# Review of minibinder variants against the transcriptional repressor NrdR

Target sequence: MRCPKCGATKSSVIDSRQAEEGNTIRRRRECDECQHRFTTYERVEERTLVVVKKDGTREQFSRDKIFNGIIRSAQKRPVSSDEINMVVNRIEQKLRGRNENEIQSEDIGSLVMEELAELDEITYVRFASVYRSFKDVSELESLLQQITQSSKKKKER

Starting binder: SVNYDGLSPEERAALIAADRKEVGKLDKELARLMRMWASGEGDAEEVLRKIMAVLKKLIKYDNPHF

In silico complex, binder last:
């Protein structure tokens, strides 16, 4: 690891801590030549993800867009920011695990709905109504029947 | 609540508070209607239409402004 001050390649790790829920190792290093102290982060290399929108435009994957999409529908609901972050983390892990560089925005929305169905039914319905832009009652009815069926399965167990 | 531009800080705060209060009312009504749907209480078609109407009102608060 090259020292950012003097360019020497020898340094010693003086501290290591896990960060970002175990996904990153934070290391404090000291240069063997100039004793400059600096911090390095070690993480698994992340491939660039591109989101393909319904209109065909492409943009870089953004955790913040997913988080903000959920928080708007979770307004006034008993859903914490920590719970939403955990949902976003699981979605990102699933998307990066597909071994694909391009992701359809529809796939992201479907993953969000899967997570919200377990998190909060009201947030789920609110998010789905915005995401699918329900045009008629039949789409809403199908969603509500799915929720009712899932709730009955929980009671039977 | 569509446009806060051109408002004083006090006027903006009042509109934001009113919007949050309205979302709270809509959220409670949605929860009530969804319980009716799940239990089969009331006329199913009417309950469904009311749920749709509440969701349409929530869209402006749940959807980002363009």
């Amino acid at each position: 690891m090259r020292c950012p001050k003097c360019g020497a390649t020898k340094s010693s790790v003086i501290d290591s801590r896990q960060a970002e829920e175990g996904n990153t190792i934070r290391r404090r290093r000291e240069c063997d030549e100039c004793q400059h102290r600096f911090t390095t982060y070690e993480r698994v290399e992340e491939r660039t993800l591109v989101v393909v929108k319904k209109d065909g435009t492409r943009e870089q994957f953004s955790r913040d867009k997913i988080f903000n999409g959920i928080i708007r529908s979770a307004q006034k609901r008993p859903v914490s920011s920590d719970e939403i972050n955990m949902v976003v983390n699981r979605i990102e892990q699933k998307l990066r695990g597909r071994n694909e560089n391009e992701i359809q925005s529809e796939d992201i929305g479907s993953l969000v709905m899967e997570e919200l169905a377990e998190l909060d039914e009201i947030t789920y319905v609110r998010f789905a109504s915005v995401y699918r832009s329900f045009k008629d009652v039949s789409e809403l009815e199908s969603l509500l029947q799915q929720i009712t069926q899932s709730s009955k399965k929980k009671k039977e167990r | 609540s569509v446009n806060y531009d051109g408002l004083s800080p006090e006027e903006r705060a009042a509109l934001i508070a009113a919007d949050r209060k309205e979302v709270g009312k809509l959220d409670k009504e949605l929860a009530r209607l969804m319980r009716m749907w799940a239990s089969g209480e009331g006329d199913a078609e009417e309950v469904l239409r009311k749920i749709m109407a509440v969701l349409k009102k929530l869209i402006k608060y749940d959807n980002p402004h363009f």

All structures and effects on binding described here are computed predictions, not measurements.

## L55A

L55A produces far looser predicted binding than the starting design, which serves as the reference until a mutant improves on it. L55, in the binder's second helix, rests against target V125, R126, S129 and L140. Alanine is probably too short to fill this largely nonpolar patch, and the mutant cannot be placed reliably on the target. Leucine stays.

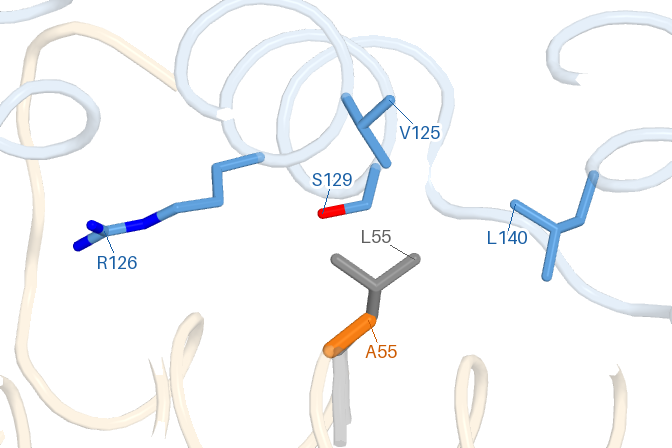
L55A overlaid on the reference pose, with the old side chain in gray, the new one in orange and target V125, R126, S129 and L140 in blue. Dashes in these pictures mark polar contacts in a single prediction; the discussion ignores those that don't recur across predictions.

## R20T+D27A

For R20T+D27A, the prediction is greatly weakened binding, and neither mutation is kept. Both lie in the binder's first helix, where R20 only grazes target Q75 and K76, while D27 forms salt bridges with target R77 and R126. The mutant has no dependable bound arrangement. Removing the polar partner of two arginines is the likelier cause, but the mutations are not tested separately.

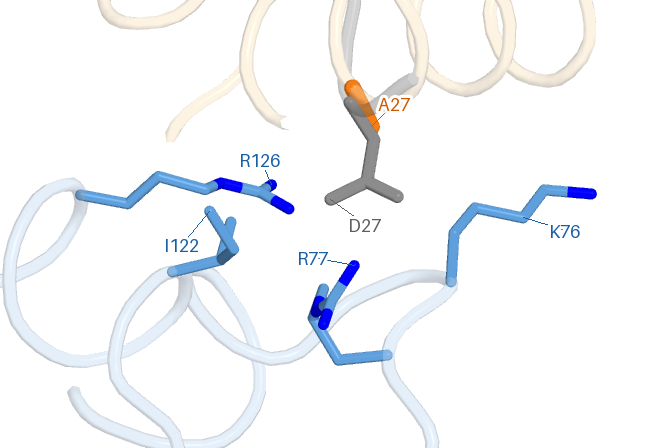
D27A overlaid on the reference pose, beside target K76, R77, I122 and R126.

## G24W

G24W is expected to make the design a much looser binder and is dropped. G24, in the first helix, lies just within reach of target K76. Tryptophan puts a large ring where there was no side chain, which may keep the helix from approaching this target loop. How the mutant would dock is uncertain.

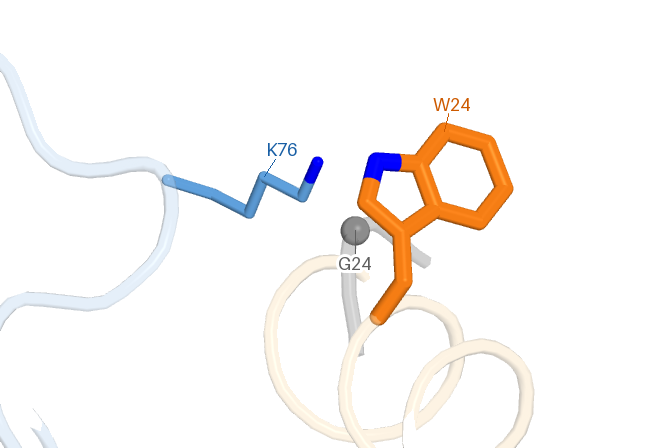
G24W beside target K76.

## D19E+D27Q

D19E+D27Q gives looser modelled binding than the reference and is not adopted. In the first helix, D19 has no lasting contact with the target, whereas D27 pairs with target R77 and R126. Glutamine is polar but neutral and longer than aspartate, so it may fit between the arginines less well. With no reliable complex to inspect, a contribution from D19E remains possible.

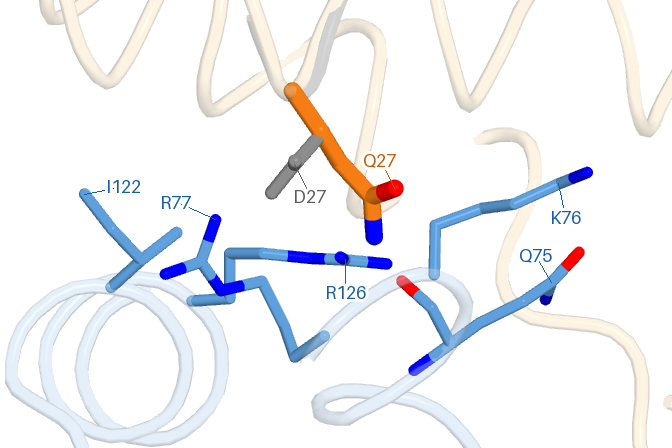
D27Q overlaid on the reference pose, among target Q75, K76, R77, I122 and R126.

## M34L

With M34L, computed binding falls far below that of the reference, so methionine stays. M34 extends from the first helix onto target I122 and V125, and the leucine mutant finds no convincing placement. Both side chains are hydrophobic, which points to shape: the shorter, branched leucine may be unable to follow the path of the flexible methionine.

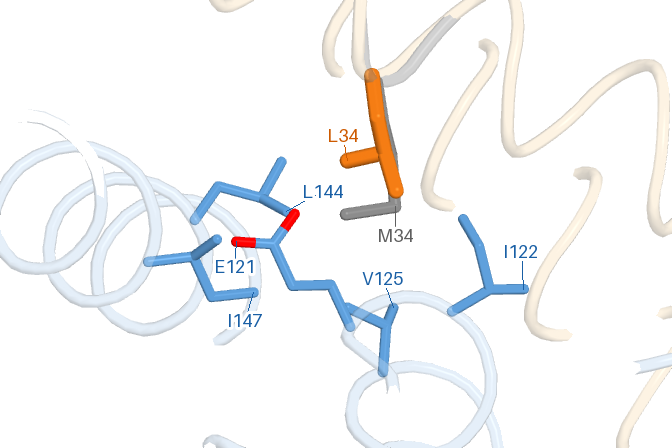
M34L overlaid on the reference pose, near target E121, I122, V125, L144 and I147.

## L30E

L30E is predicted to make the binder far weaker and is set aside. L30, in the first helix, lies against target I122 and R126. Glutamate could in principle pair with the arginine, but no trustworthy complex emerges. The cost of burying a charge beside I122 and losing leucine's nonpolar surface probably outweighs that attraction.

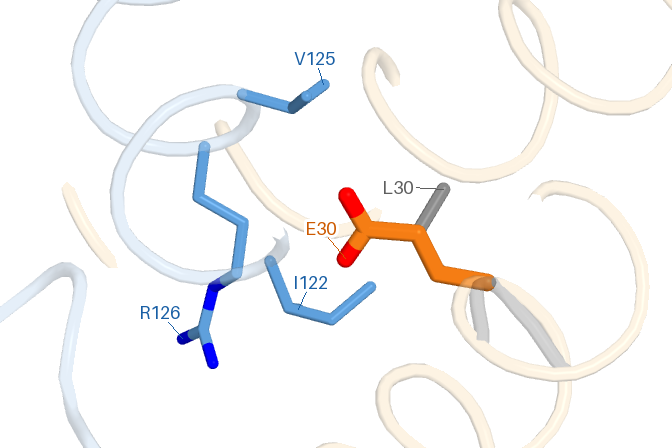
L30E overlaid on the reference pose, with target I122, V125 and R126.

## L58R

L58R produces much looser predicted binding, leaving the reference as it is. L58 leans on target R126 from the binder's second helix. The mutant's position on the target is unresolved, plausibly because the new arginine brings a positive charge up against another and gives up a hydrophobic contact.

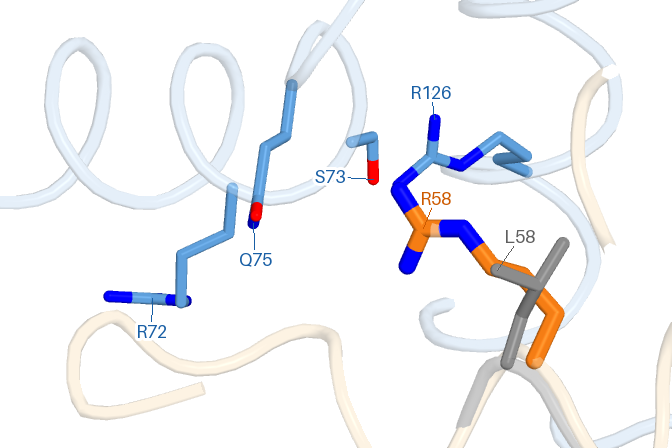
L58R overlaid on the reference pose, near target R72, S73, Q75 and R126.

## N63D

For N63D, the prediction is improved binding, and this mutant becomes the reference. Residue 63 sits in the loop after the binder's second helix and touches target V130 both before and after, so its contacts do not explain the gain. An extra negative charge may suit a site that includes target R72, K76, R77 and R126.

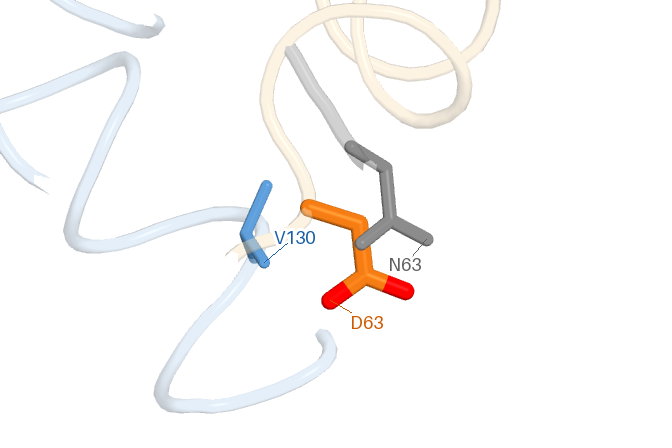
N63D beside target V130.

## S39A

S39A is expected to make the binder tighter still and is carried forward with N63D. Neither serine nor alanine at this first-helix position makes a persistent contact with the target. Alanine favors helices more than serine does, so the benefit may come indirectly from a steadier binder fold.

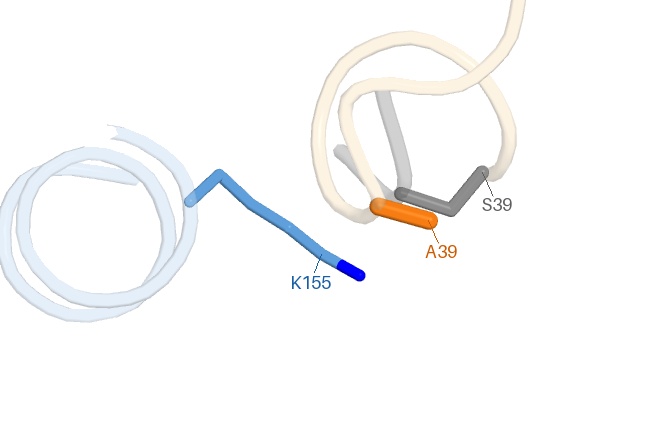
S39A shown with target K155.

## D27N+W37Y

D27N+W37Y yields modelled binding about equal to the reference and is not kept. In the first helix, D27 touches target K76 and forms salt bridges with R77 and R126. N27 instead hydrogen bonds to target R126 and the backbone of Q75. Further along, W37 lies on target E141 and L144 and hydrogen bonds to T148, while Y37 keeps L144 and hydrogen bonds to E141.

Elsewhere, binder A31 meets target I122, and binder D62 takes over from D63 at target V130. Binder L30 and L55 lose touch with target R126 and L140, respectively. Gains and losses appear to balance, suggesting that a short, neutral hydrogen-bonding residue can serve at position 27, at least alongside Y37.

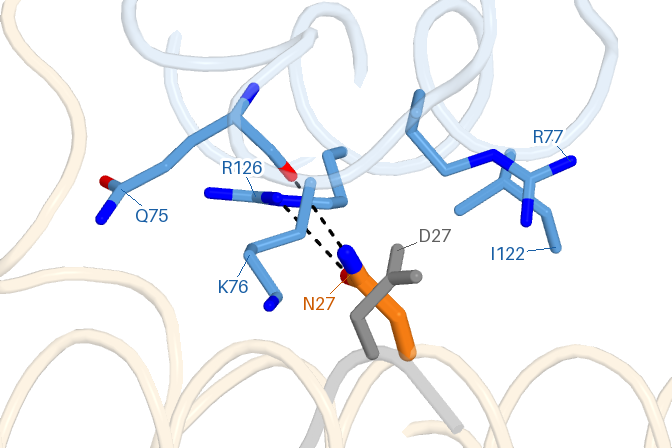
D27N among target Q75, K76, R77, I122 and R126.

## W37Y+L58F+F66L

With W37Y+L58F+F66L, computed binding improves, and all three mutations enter the reference. Y37 retains only target L144 from the tryptophan's contacts. F58 rests on target R126 as leucine did, and at the binder's C terminus, L66 gives up the contact F66 made with target K65. Binder D62 gains target S73, but the salt bridge from binder D27 to target R126 disappears, as do the contacts of binder M34 with target I122 and binder L55 with target L140.

These changes, mostly losses, do not account for the improvement. An aromatic ring at 58 could interact favorably with the arginine's flat, charged end, but no single mutation can be credited.

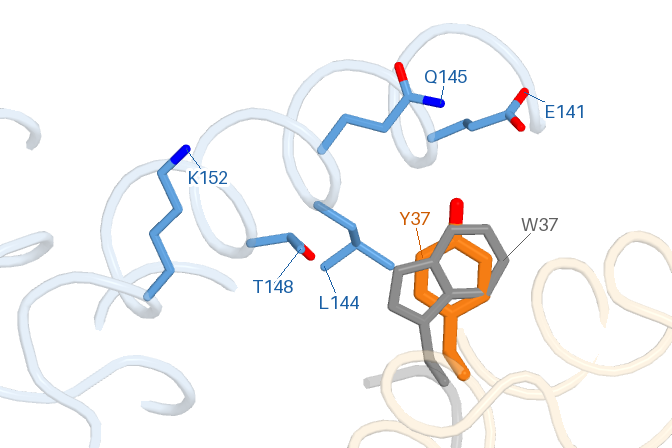
W37Y with target E141, L144, Q145, T148 and K152.

## L15A+Y37W

L15A+Y37W is predicted to make the design a tighter binder, and the pair is adopted. Position 15, in the first helix, stays clear of the target with either residue. The restored W37 reaches target E141 as well as L144, and binder L55 regains target L140. The larger ring may cover this target helix better, though an indirect effect of L15A cannot be excluded.

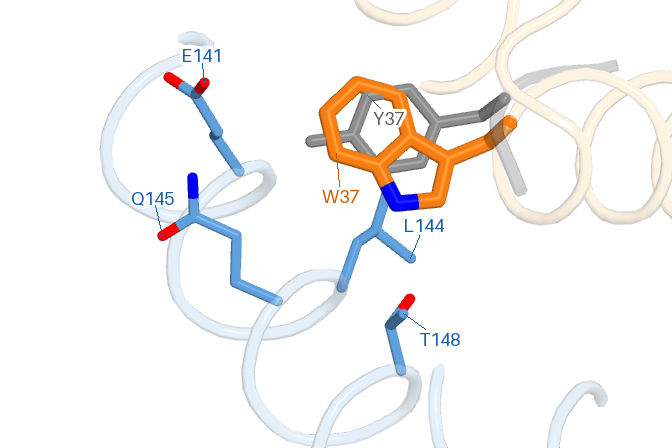
Y37W with target E141, L144, Q145 and T148.

## D27Y+W37V

D27Y+W37V produces far looser predicted binding than the reference and is discarded. D27 touches target K76 and pairs with R77, while W37 covers target E141 and L144. The mutant settles into no credible complex. Tyrosine may crowd the basic loop and valine may fall short of the target helix, and either could be responsible.

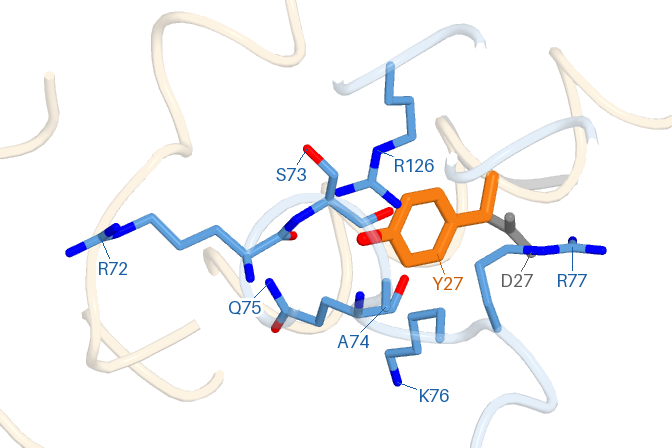
D27Y overlaid on the reference pose, beside target R72 through R77 and R126.

## L55Y

For L55Y, the prediction is sharply weakened binding, so leucine is retained. L55 fits among target V125, R126, S129 and L140, whereas the tyrosine mutant has no well-defined placement. Since alanine also fares badly, this patch seems to need a medium-sized hydrophobic side chain, with little room for a ring and its hydroxyl.

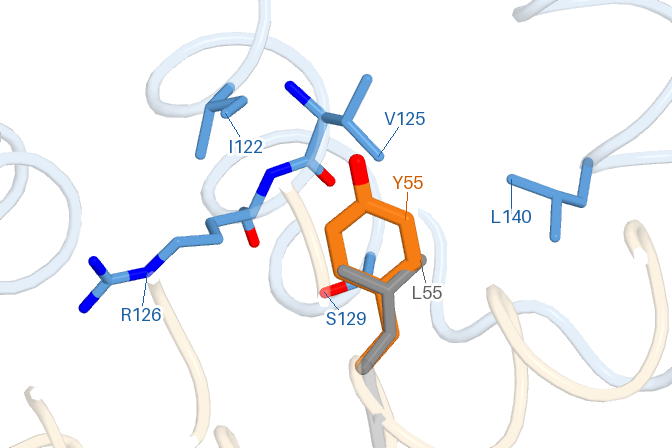
L55Y overlaid on the reference pose, among target I122, V125, R126, S129 and L140.

## D27H+L48P+Y61E

D27H+L48P+Y61E is expected to make the binder much looser, and none of the three is kept. In the reference, D27 engages target K76 and R77. On the binder's second helix, L48 lies against target E141 and L140, and Y61 skims target R72. Histidine removes the negative charge at 27, proline may distort the helix, and glutamate replaces an aromatic ring with a charge. Their effects cannot be separated, and the mutant's docking is uncertain.

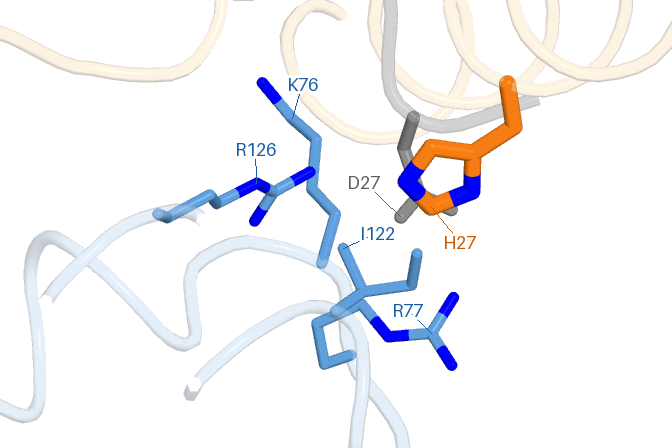
D27H overlaid on the reference pose, near target K76, R77, I122 and R126.

## A31M

A31M gives modelled binding roughly equivalent to the reference, and alanine stays. A31, in the first helix, scarcely reaches target I122, while methionine lies against both I122 and target R77. There appears to be room for a longer side chain, but the added contact may only offset the cost of holding it in place.

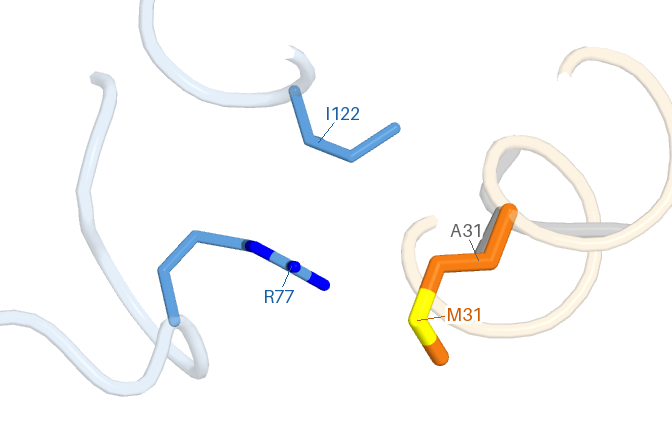
A31M beside target R77 and I122.

## V23W

With V23W, computed binding is greatly weakened, and the mutation is dropped. V23 sits against target Q75 from the first helix, and the mutant cannot be positioned with confidence. As at neighboring binder position 24, tryptophan is probably too bulky for the space beside the target loop.

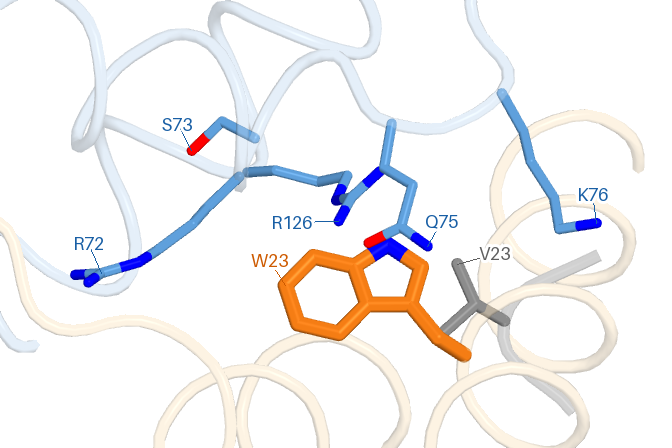
V23W overlaid on the reference pose, near target R72, S73, Q75, K76 and R126.

## V23I+G24A

V23I+G24A is predicted to leave the binder neither appreciably tighter nor looser, so the reference stands. I23 keeps valine's contact with target Q75 and adds K76, and A24 rests on that same lysine, which glycine only brushed. This part of the first helix seems to tolerate small increases in size without gaining from them.

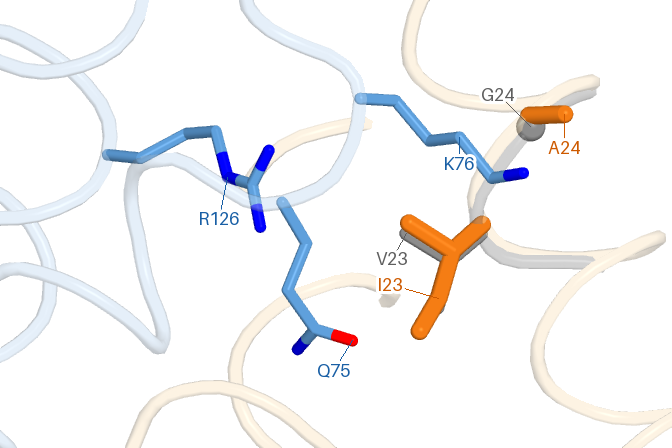
V23I+G24A with target Q75, K76 and R126.

## The resulting design

The best design is the reference established by L15A+Y37W. It differs from the start by L15A+S39A+L58F+N63D+F66L, has a confidently modelled interface and is predicted to bind far better.

Final sequence: SVNYDGLSPEERAAAIAADRKEVGKLDKELARLMRMWAAGEGDAEEVLRKIMAVLKKFIKYDDPHL

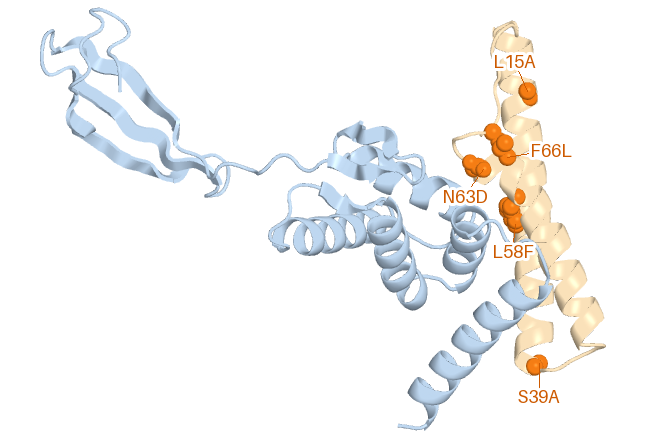
The whole final complex, with the target in pale blue, the binder in pale orange and the side chains that differ from the start as orange spheres.

## What NrdR wants from a binder

The predictions favor two helices presenting a closely fitted hydrophobic face. Single mutations give the clearest support to leucine at binder position 55, against target V125, R126, S129 and L140, to methionine at 34, against target V125, and to a nonpolar residue such as leucine at 30, against target I122 and R126. Binder W37 extends this face to target E141 and L144, with tyrosine also workable in some combinations. Binder L48, I51 and M52 gather around target L140, though none is varied alone.

Beside this face, the predictions favor short acidic side chains: binder D27 pairs with target R77, binder D62 pairs with target R126, and aspartate is preferred to asparagine at 63. Asparagine is tolerated at 27 together with Y37. Position 58 suits an uncharged cover for target R126, which is phenylalanine in the best design. Away from the interface, alanine is preferred to serine at binder position 39.

The predictions disfavor tryptophan at binder positions 23 and 24, glutamate at 30, leucine at 34, alanine or tyrosine at 55, and arginine at 58. Alanine, glutamine, tyrosine or histidine at 27, valine at 37 and proline at 48 are also suspect, although each appears only with other mutations. Extra contact alone, as at 23, 24 and 31, brings no clear predicted gain.